# Mutations in a nanobody designed against an AraC family regulator

The target is an AraC family transcriptional regulator from Bacillota, or possibly one domain of it.

Target sequence: MLRCFKNITGQSPFEYLKNYRLRNTAYMIKNTSDSINAICGLCGFDDHSYFSKAFKEAYGCSPRDFRK

Starting nanobody, numbered sequentially along the chain: QVQLVETGGGLVQTGGSLRLSCKASGRDVSRYSMGWFRQAPGKERDFVAKISSSGSSTTYADSVKGRFTISRDNASNMVYLLMNNLKPEDTAVYYCAATWDMKTDLVYAEFFDYWGQGTQVTVSS

Folding the sequences together gives this model.
């Protein structure tokens, strides 16, 4: 359920969902041994190239480098 | 993988001051953004303050701006919330929380991965 969508940060619902999914991937990357490709799919990203780009924009490094 | 322990809660009079402390331990703790949330009975956890991993960026809820100060000491892995000019509406359980830094400033509780057990702050009239 969407909570009243207050834009403390100015985010659209699409940006909120994208960032929430990215946070989920970051958590799994650090706390599991699942492959990056598996994590990508489990967290709702269909396109691995899009995922890698979005992740790098959000966290400043690739998903693979984030795991290191 | 990260553990957070809050201390410093207690009973304080209206207009008083209190400093909460949060000890963070675990892997890569210095790379996390840290925040404080609070929850009054029957309410959802509300954002209070957030500080970036380096300490260079802080964000405050409007209701505490000018009264509360978040800070951190990465050498000791401590996070602090200095609360001045306390009011009865500040009464709540205060939680320390952690998440990896993101470029987008996200202040919603569901974006925080790790949580402490909370410390009670009670502000009397």
């Amino acid at each position: 359920m969407l909570r009243c969508f207050k834009n403390i940060t100015g985010q659209s619902p699409f940006e909120y969902l994208k960032n929430y999914r990215l946070r989920n991937t970051a958590y799994m990357i650090k706390n599991t041994s699942d492959s990056i490709n598996a994590i990508c799919g489990l967290c709702g990203f269909d396109d691995h190239s899009y995922f890698s780009k979005a992740f790098k924009e959000a966290y400043g490094c690739s998903p693979r480098d984030f795991r290191k | 993988q990260v553990q957070l322990v809050e201390t410093g809660g207690g009973l304080v009079q209206t207009g008083g001051s209190l400093r909460l402390s949060c000890k963070a331990s675990g892997r890569d703790v210095s790379r996390y953004s840290m925040g404080w949330f609070r929850q009054a009975p029957g309410k959802e956890r509300d954002f209070v303050a957030k500080i970036s991993s380096s300490g260079s960026s802080t964000t405050y809820a409007d209701s505490v701006k000018g009264r509360f100060t978040i800070s951190r000491d990465n050498a000791s892995n401590m996070v602090y919330l200095l609360m001045n000019n306390l009011k009865p509406e500040d009464t709540a359980v205060y939680y320390c929380a952690a998440t990896w830094d993101m470029k987008t400033d996200l202040v919603y509780a569901e974006f925080f991965d790790y949580w402490g057990q909370g410390t009670q702050v009670t502000v009397s009239s």

All structures and binding effects described here come from computation, and none has been measured.

## Thr99→Ile and Asp101→Pro

The predicted effect of Thr99→Ile and Asp101→Pro, both in the binder's CDR3 loop, is stronger binding. The starting design has no reliable docking position, whereas this variant has one. Ile99 makes no lasting contact and Pro101 only grazes target Tyr59, so the gain may come from loop shape, which proline constrains. Neither mutation can be credited alone. Both are carried forward into the parent, the best design so far, on which each new variant is built.

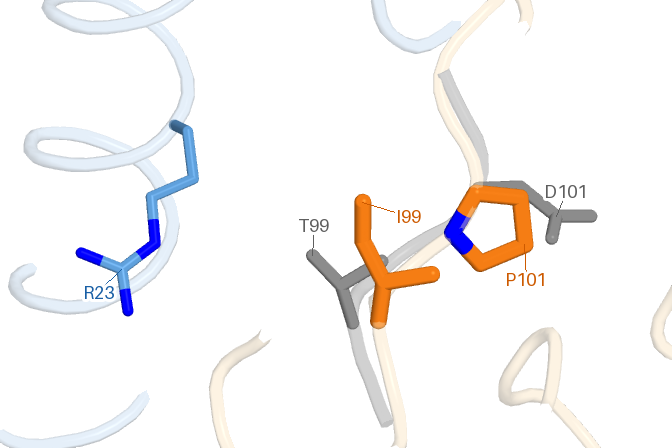
Thr99→Ile and Asp101→Pro near target Arg23, with old side chains gray, new ones orange and target residues blue. In every panel, a dashed line is a polar contact in that particular model; the text counts only contacts that most of the models share.

## Met102→Phe

Met102→Phe, in CDR3, is predicted to weaken binding. The parent's methionine rests against target Asn19 and Tyr59, while the variant cannot be placed with confidence. A flexible chain may fit between these residues better than a rigid ring. Met102 stays.

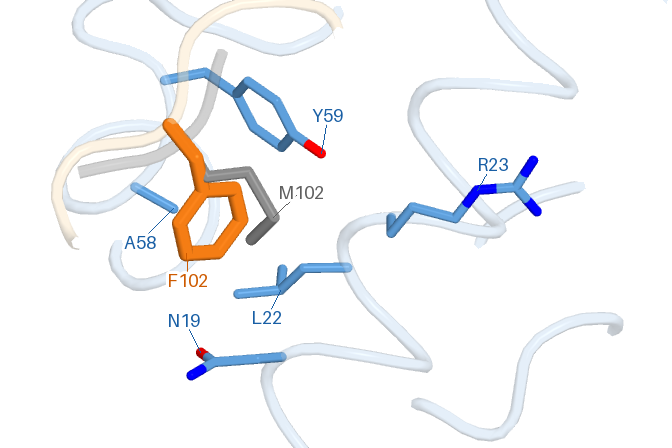
Met102→Phe beside target Asn19, Leu22, Arg23, Ala58 and Tyr59.

## Pro101→Val and Glu110→Thr

In the variant combining Pro101→Val and Glu110→Thr, the modelled interaction is greatly weakened. The parent's Glu110, also in CDR3, hydrogen-bonds to target Tyr16 and lies against both Tyr16 and Tyr20. Threonine is shorter and uncharged, and valine lacks proline's backbone restraint. Either could explain why no definite binding mode emerges, and both are dropped.

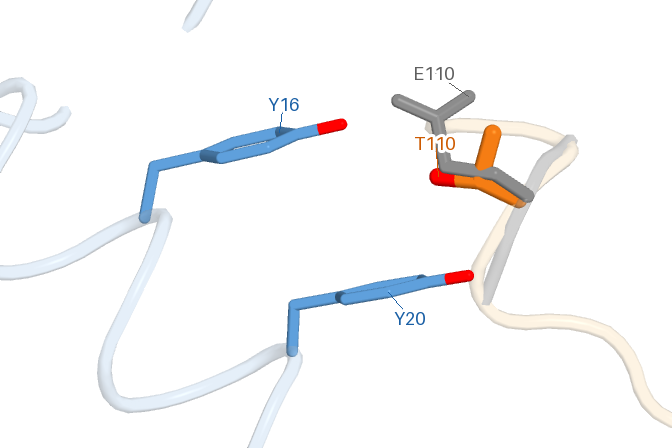
Glu110→Thr near target Tyr16 and Tyr20, with the variant overlaid on the parent's pose.

## Pro101→Leu and Phe112→Gly

With Pro101→Leu and Phe112→Gly introduced, predicted affinity falls sharply. The original CDR3 residues only brush the target, Pro101 at Tyr59 and Phe112 at Arg23, yet the variant has no dependable placement. Removing proline and adding glycine could each loosen the loop. The parent stands.

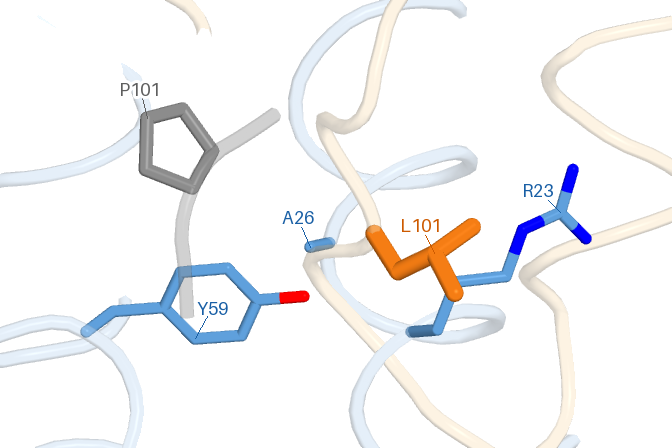
Pro101→Leu near target Arg23, Ala26 and Tyr59, with the variant overlaid on the parent's pose.

## Pro101→Ser and Glu110→Asp

The form carrying Pro101→Ser and Glu110→Asp is expected to grip the target less tightly, and its docking is uncertain. Aspartate keeps the negative charge but is one methylene shorter, perhaps too short to reach target Tyr16. The simultaneous loss of proline prevents a firm attribution. Neither mutation is kept.

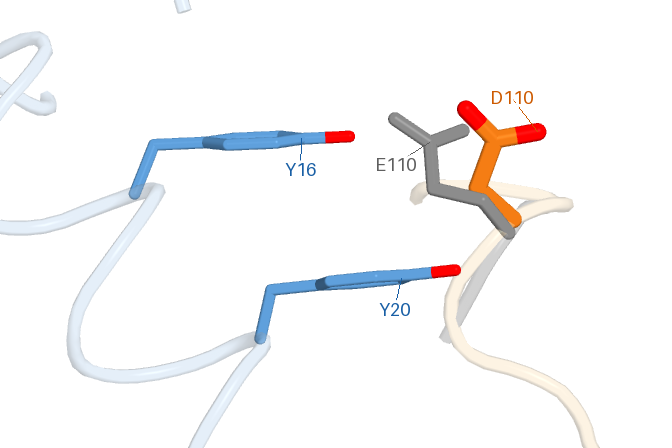
Glu110→Asp beside target Tyr16 and Tyr20.

## Met102→Trp and Glu110→Ile

The computed affinity of the variant with Met102→Trp and Glu110→Ile comes out far behind the parent's. No convincing complex forms. Tryptophan puts a bulky ring where methionine meets target Asn19 and Tyr59, and isoleucine's side chain cannot hydrogen-bond to target Tyr16. Either may be responsible, and both are discarded.

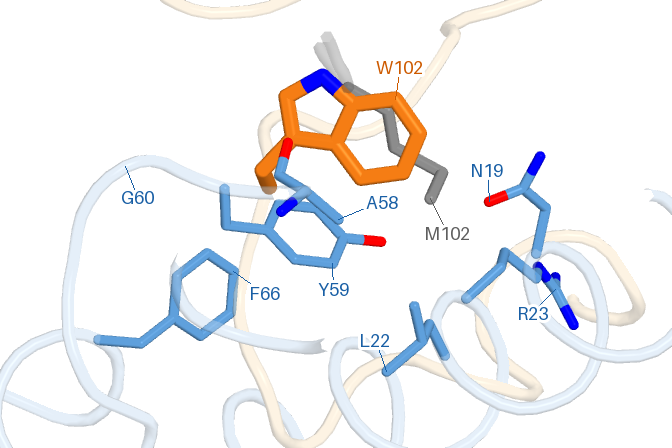
Met102→Trp among target Asn19, Leu22, Arg23, Ala58, Tyr59 and Phe66, with the variant overlaid on the parent's pose.

## Phe111→Val

The predicted effect of Phe111→Val, in CDR3, is weaker binding. The parent's phenylalanine nestles against Tyr16, Asn19, Tyr20 and Arg23 on a target helix, and its backbone hydrogen-bonds to Arg23. Valine probably covers too little of this patch, and the variant finds no settled position. Phe111 is retained.

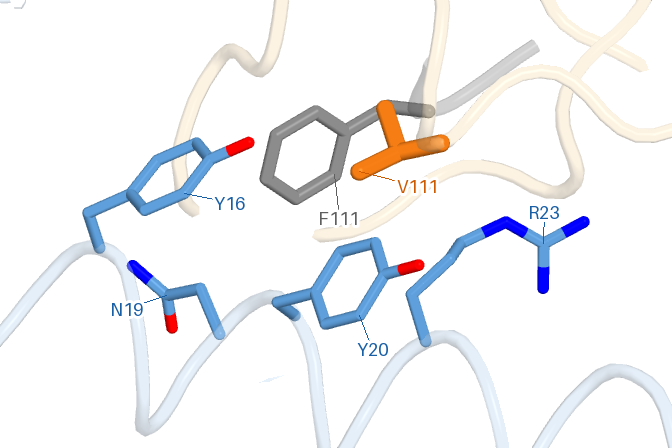
Phe111→Val facing target Tyr16, Asn19, Tyr20 and Arg23.

## Leu106→Arg and Phe111→Asn

Leu106→Arg and Phe111→Asn together weaken predicted binding. Leu106, in CDR3, only skims target Gln11 and Asn19, whereas Phe111 is closely packed. Trading that ring for a small polar amide plausibly accounts for the uncertain docking, although arginine's share cannot be separated. The parent is unchanged.

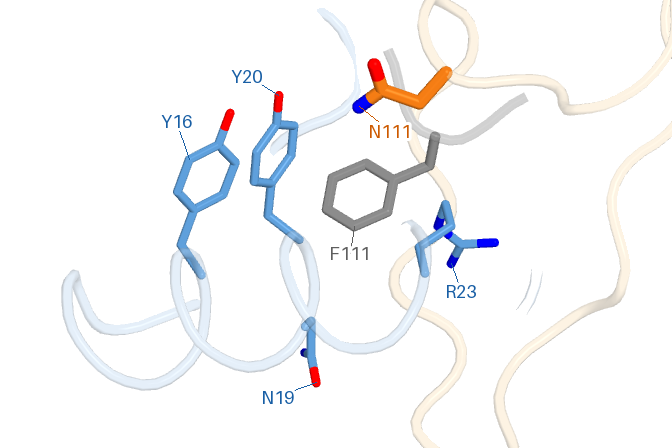
Phe111→Asn facing target Tyr16, Asn19, Tyr20 and Arg23.

## Phe111→Leu

In the Phe111→Leu variant, the computed interaction is weakened. Leucine is hydrophobic and larger than valine, but it too yields no reliable complex. The patch around target Tyr16 and Tyr20 seems to favor a broad, flat aromatic face, so phenylalanine stays.

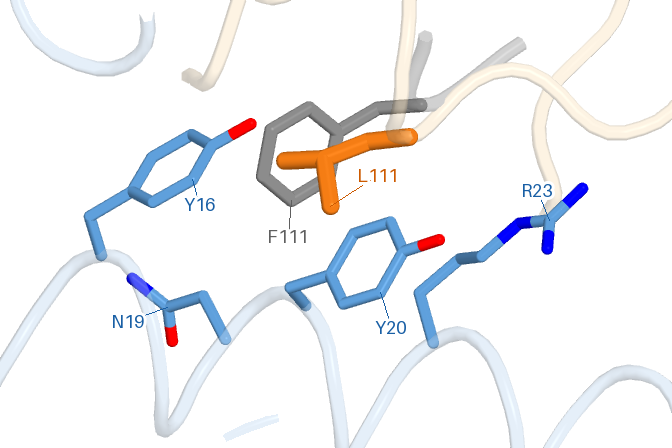
Phe111→Leu facing target Tyr16, Asn19, Tyr20 and Arg23.

## Tyr114→Met

With Tyr114→Met introduced in CDR3, expected affinity falls. The parent's tyrosine touches target Tyr27 and Asn31 only lightly, yet the variant's placement becomes doubtful. Such faint contacts do not fully explain the loss, although methionine lacks both the ring and its hydroxyl. Tyr114 is kept.

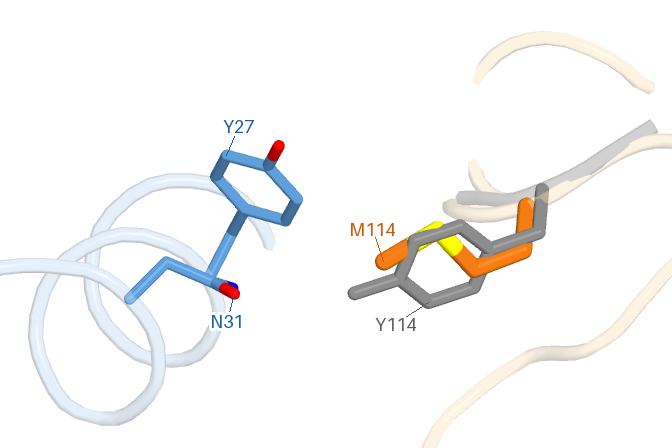
Tyr114→Met beside target Tyr27 and Asn31.

## Leu106→Pro

The Leu106→Pro form is predicted to grip the target much more tightly. Leucine's glancing contacts with target Gln11 and Asn19 disappear, and proline makes no persistent ones, so direct contact does not explain the gain. Proline may instead bias CDR3 toward its bound shape. This variant becomes the parent.

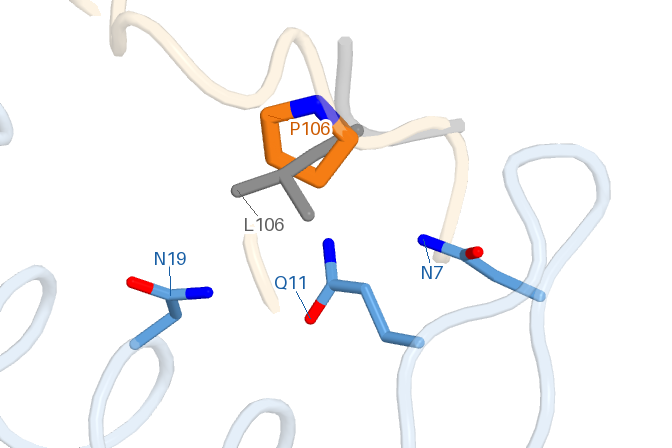
Leu106→Pro near target Asn7, Gln11 and Asn19.

## Tyr32→Leu

The modelled affinity of the Tyr32→Leu variant, altered in CDR1, comes out far ahead of the parent's. Neither side chain stays in contact with the target. Elsewhere, binder Trp100 loses its packing on target Tyr59, and binder Arg31 moves close to the similarly charged target Lys30. These changes do not explain the improvement, which may arise within the nanobody's own loops. Leu32 joins the parent.

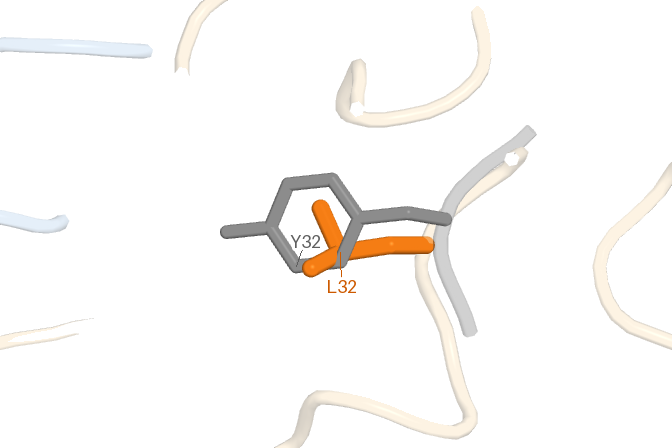
Tyr32→Leu, with no target residue near enough to be drawn.

## Phe111→Asp

The expected effect of Phe111→Asp is much weaker binding. Aspartate forms a salt bridge with target Arg23 and lies against it, but gives up the ring's contacts with Tyr16, Asn19 and Tyr20. The binder shifts: its Met102 gains packing on target Leu22 and Arg23, and its Asp105 hydrogen-bonds to target Gln11. Meanwhile, binder Glu110 loses its hold on Tyr16 and Tyr20, and binder Phe112 loses a backbone hydrogen bond to Arg23. The new charge pair apparently cannot replace aromatic packing, and the mutation is dropped.

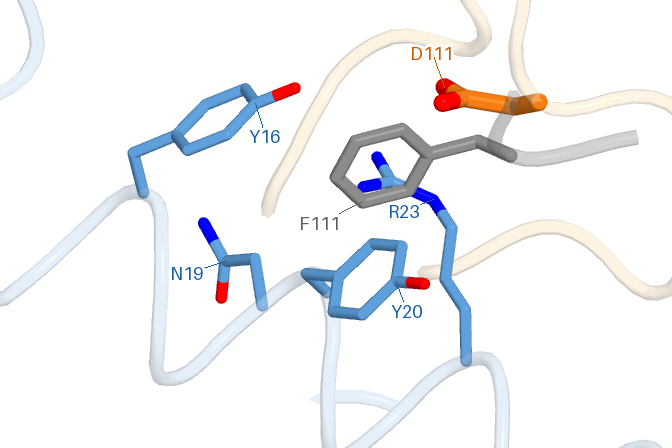
Phe111→Asp facing target Tyr16, Asn19, Tyr20 and Arg23.

## Thr104→Gly and Asp113→Leu

Thr104→Gly and Asp113→Leu, both in CDR3, are predicted to weaken binding greatly. The parent's Asp113 forms a salt bridge with target Arg23 and rests on target Tyr27. Leucine touches both but cannot pair with the charge, while glycine gives up threonine's faint contact with target Asn19. Binder Glu110 gains a backbone hydrogen bond to Arg23, and binder Tyr114 stops packing on target Asn31. The missing salt bridge is a plausible cause, though glycine may contribute. Neither mutation is kept.

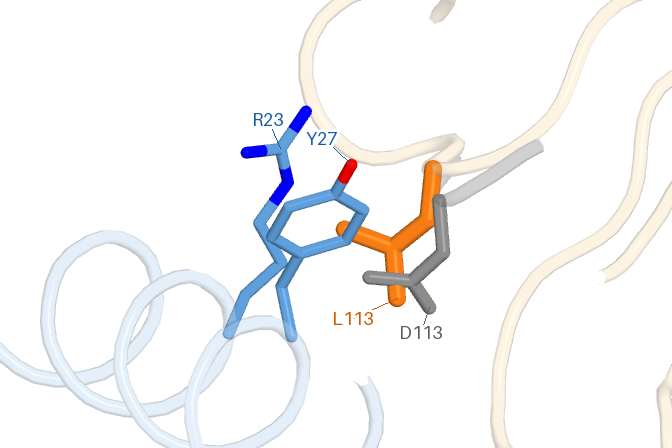
Asp113→Leu beside target Arg23 and Tyr27.

## Tyr108→Arg and Phe112→Leu

In the variant combining Tyr108→Arg and Phe112→Leu, the predicted interaction is greatly weakened. The parent's Tyr108, in CDR3, lies against Thr9 in a target loop and hydrogen-bonds to its backbone, while the backbone of Phe112 bonds to target Arg23. The variant has no trustworthy docking position. Arginine may fit poorly at Thr9, or leucine may alter the loop's shape. The parent stands.

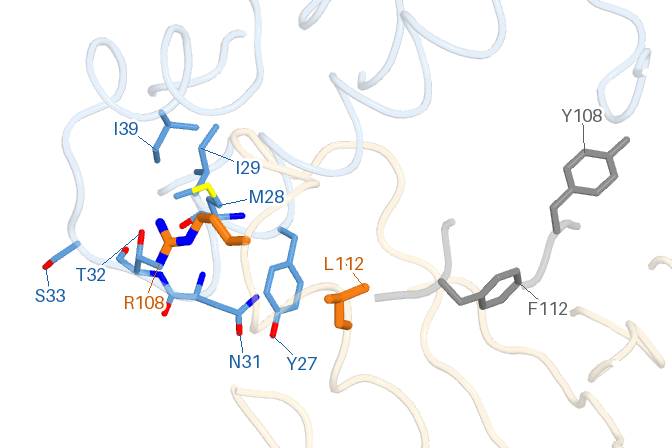
Tyr108→Arg and Phe112→Leu overlaid on the parent's pose, with target residues including Tyr27, Met28, Ile29, Asn31 and Thr32.

## Asp113→Asn

With Asp113→Asn introduced, computed affinity falls steeply, and the complex is no longer well defined. Asparagine closely matches aspartate in size but is neutral, so it cannot form the salt bridge with target Arg23. Together with the leucine variant, this suggests that the charge itself matters. Asp113 stays.

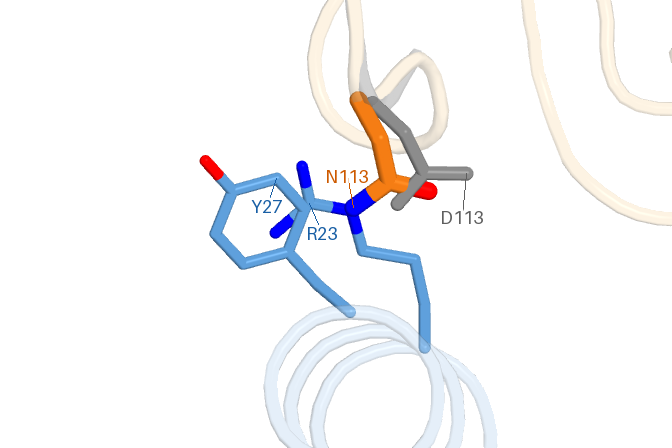
Asp113→Asn beside target Arg23 and Tyr27.

## Tyr114→Phe

The Tyr114→Phe form is expected to grip the target far less tightly. In the present parent, Tyr114 packs against target Tyr27 and Asn31 and hydrogen-bonds to Asn31. Phenylalanine retains only the Tyr27 contact. Binder Asp113 gains packing on target Arg23, but binder Phe111 and Phe112 lose their backbone hydrogen bonds to it. The hydroxyl, also missing from methionine, appears to help seat this stretch of CDR3. Tyrosine is retained.

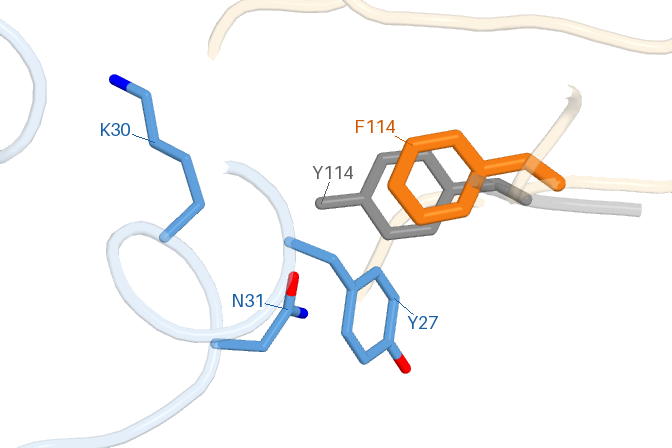
Tyr114→Phe beside target Tyr27, Lys30 and Asn31.

## Pro101→Gly

The predicted affinity of the Pro101→Gly variant comes out far behind the parent's. Both residues just graze target Ala58 and Tyr59, so the differences lie elsewhere. Binder Arg31 and Ile99 gain packing on target Phe66 and Arg23, respectively. However, binder Phe111 and Phe112 lose their backbone bonds to Arg23, and binder Tyr114 no longer packs on target Asn31. This single mutation supports a shaping role for proline, consistent with the valine, leucine and serine variants. Pro101 stays.

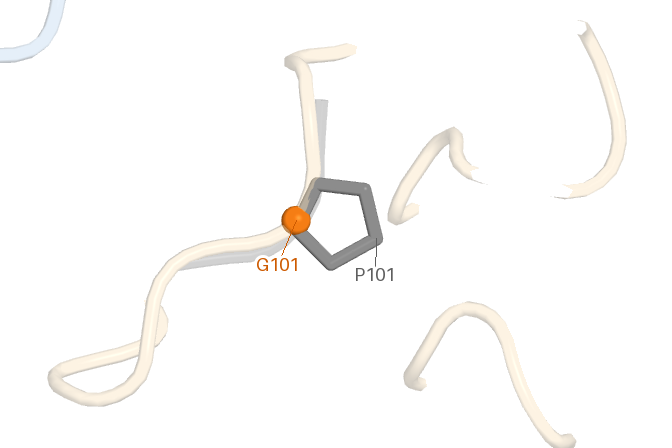
Pro101→Gly, with no target residue near enough to be drawn.

## Glu110→Trp

The computed effect of Glu110→Trp is much weaker binding. Glutamate hydrogen-bonds to target Tyr16 and rests on Tyr20, whereas the tryptophan variant cannot be docked reliably. As the threonine, aspartate and isoleucine variants also hint, this site seems to suit a long, slender chain with an acidic tip. Glu110 is kept.

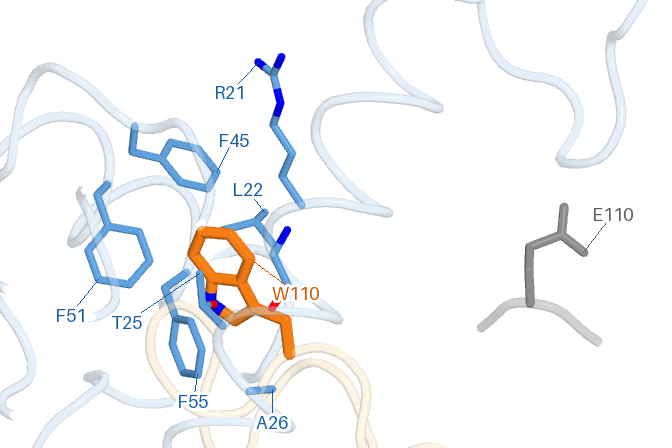
Glu110→Trp overlaid on the parent's pose, with target Arg21, Leu22, Thr25, Ala26, Phe45, Phe51 and Phe55.

## The resulting design

The best design carries Tyr32→Leu, Thr99→Ile, Asp101→Pro and Leu106→Pro. It is predicted to bind far better than the starting nanobody, through a confidently modelled interface.

Final sequence: QVQLVETGGGLVQTGGSLRLSCKASGRDVSRLSMGWFRQAPGKERDFVAKISSSGSSTTYADSVKGRFTISRDNASNMVYLLMNNLKPEDTAVYYCAAIWPMKTDPVYAEFFDYWGQGTQVTVSS

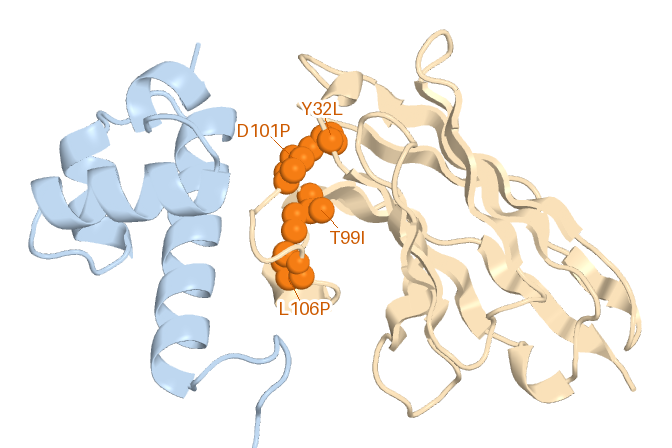
The whole final complex, with the target pale blue, the binder pale orange and side chains that differ from the start as orange spheres.

## What this target asks of a binder

The predictions favor a CDR3 laid along the target's helical face from Tyr16 to Asn31, centered on Arg23. That arginine pairs with an acidic side chain at binder position 113 and hydrogen-bonds to the backbone at 111 and 112. Phenylalanine at 111 covers target Tyr16, Asn19, Tyr20 and Arg23. Glutamate at 110 reaches Tyr16, tyrosine at 114 offers its ring to Tyr27 and its hydroxyl to Asn31, and flexible methionine at 102 fits against Asn19 and Tyr59.

Other modelled contacts, not tested individually, complete the interface. Binder Tyr108 meets target Thr9, the backbone of binder Lys103 bonds to that of target Ala58, binder Trp100 rests on target Lys30 and Phe66, and binder Asp28 in CDR1 forms a salt bridge with Lys30.

The predictions also favor prolines at 101 and 106 and leucine at 32, probably for their effect on loop shape, since they make little or no target contact. They argue against replacing the ring at 111 with aliphatic or polar groups, neutralizing 113, removing the hydroxyl at 114, placing aromatic rings at 102 or 110, and loosening the backbone at 101.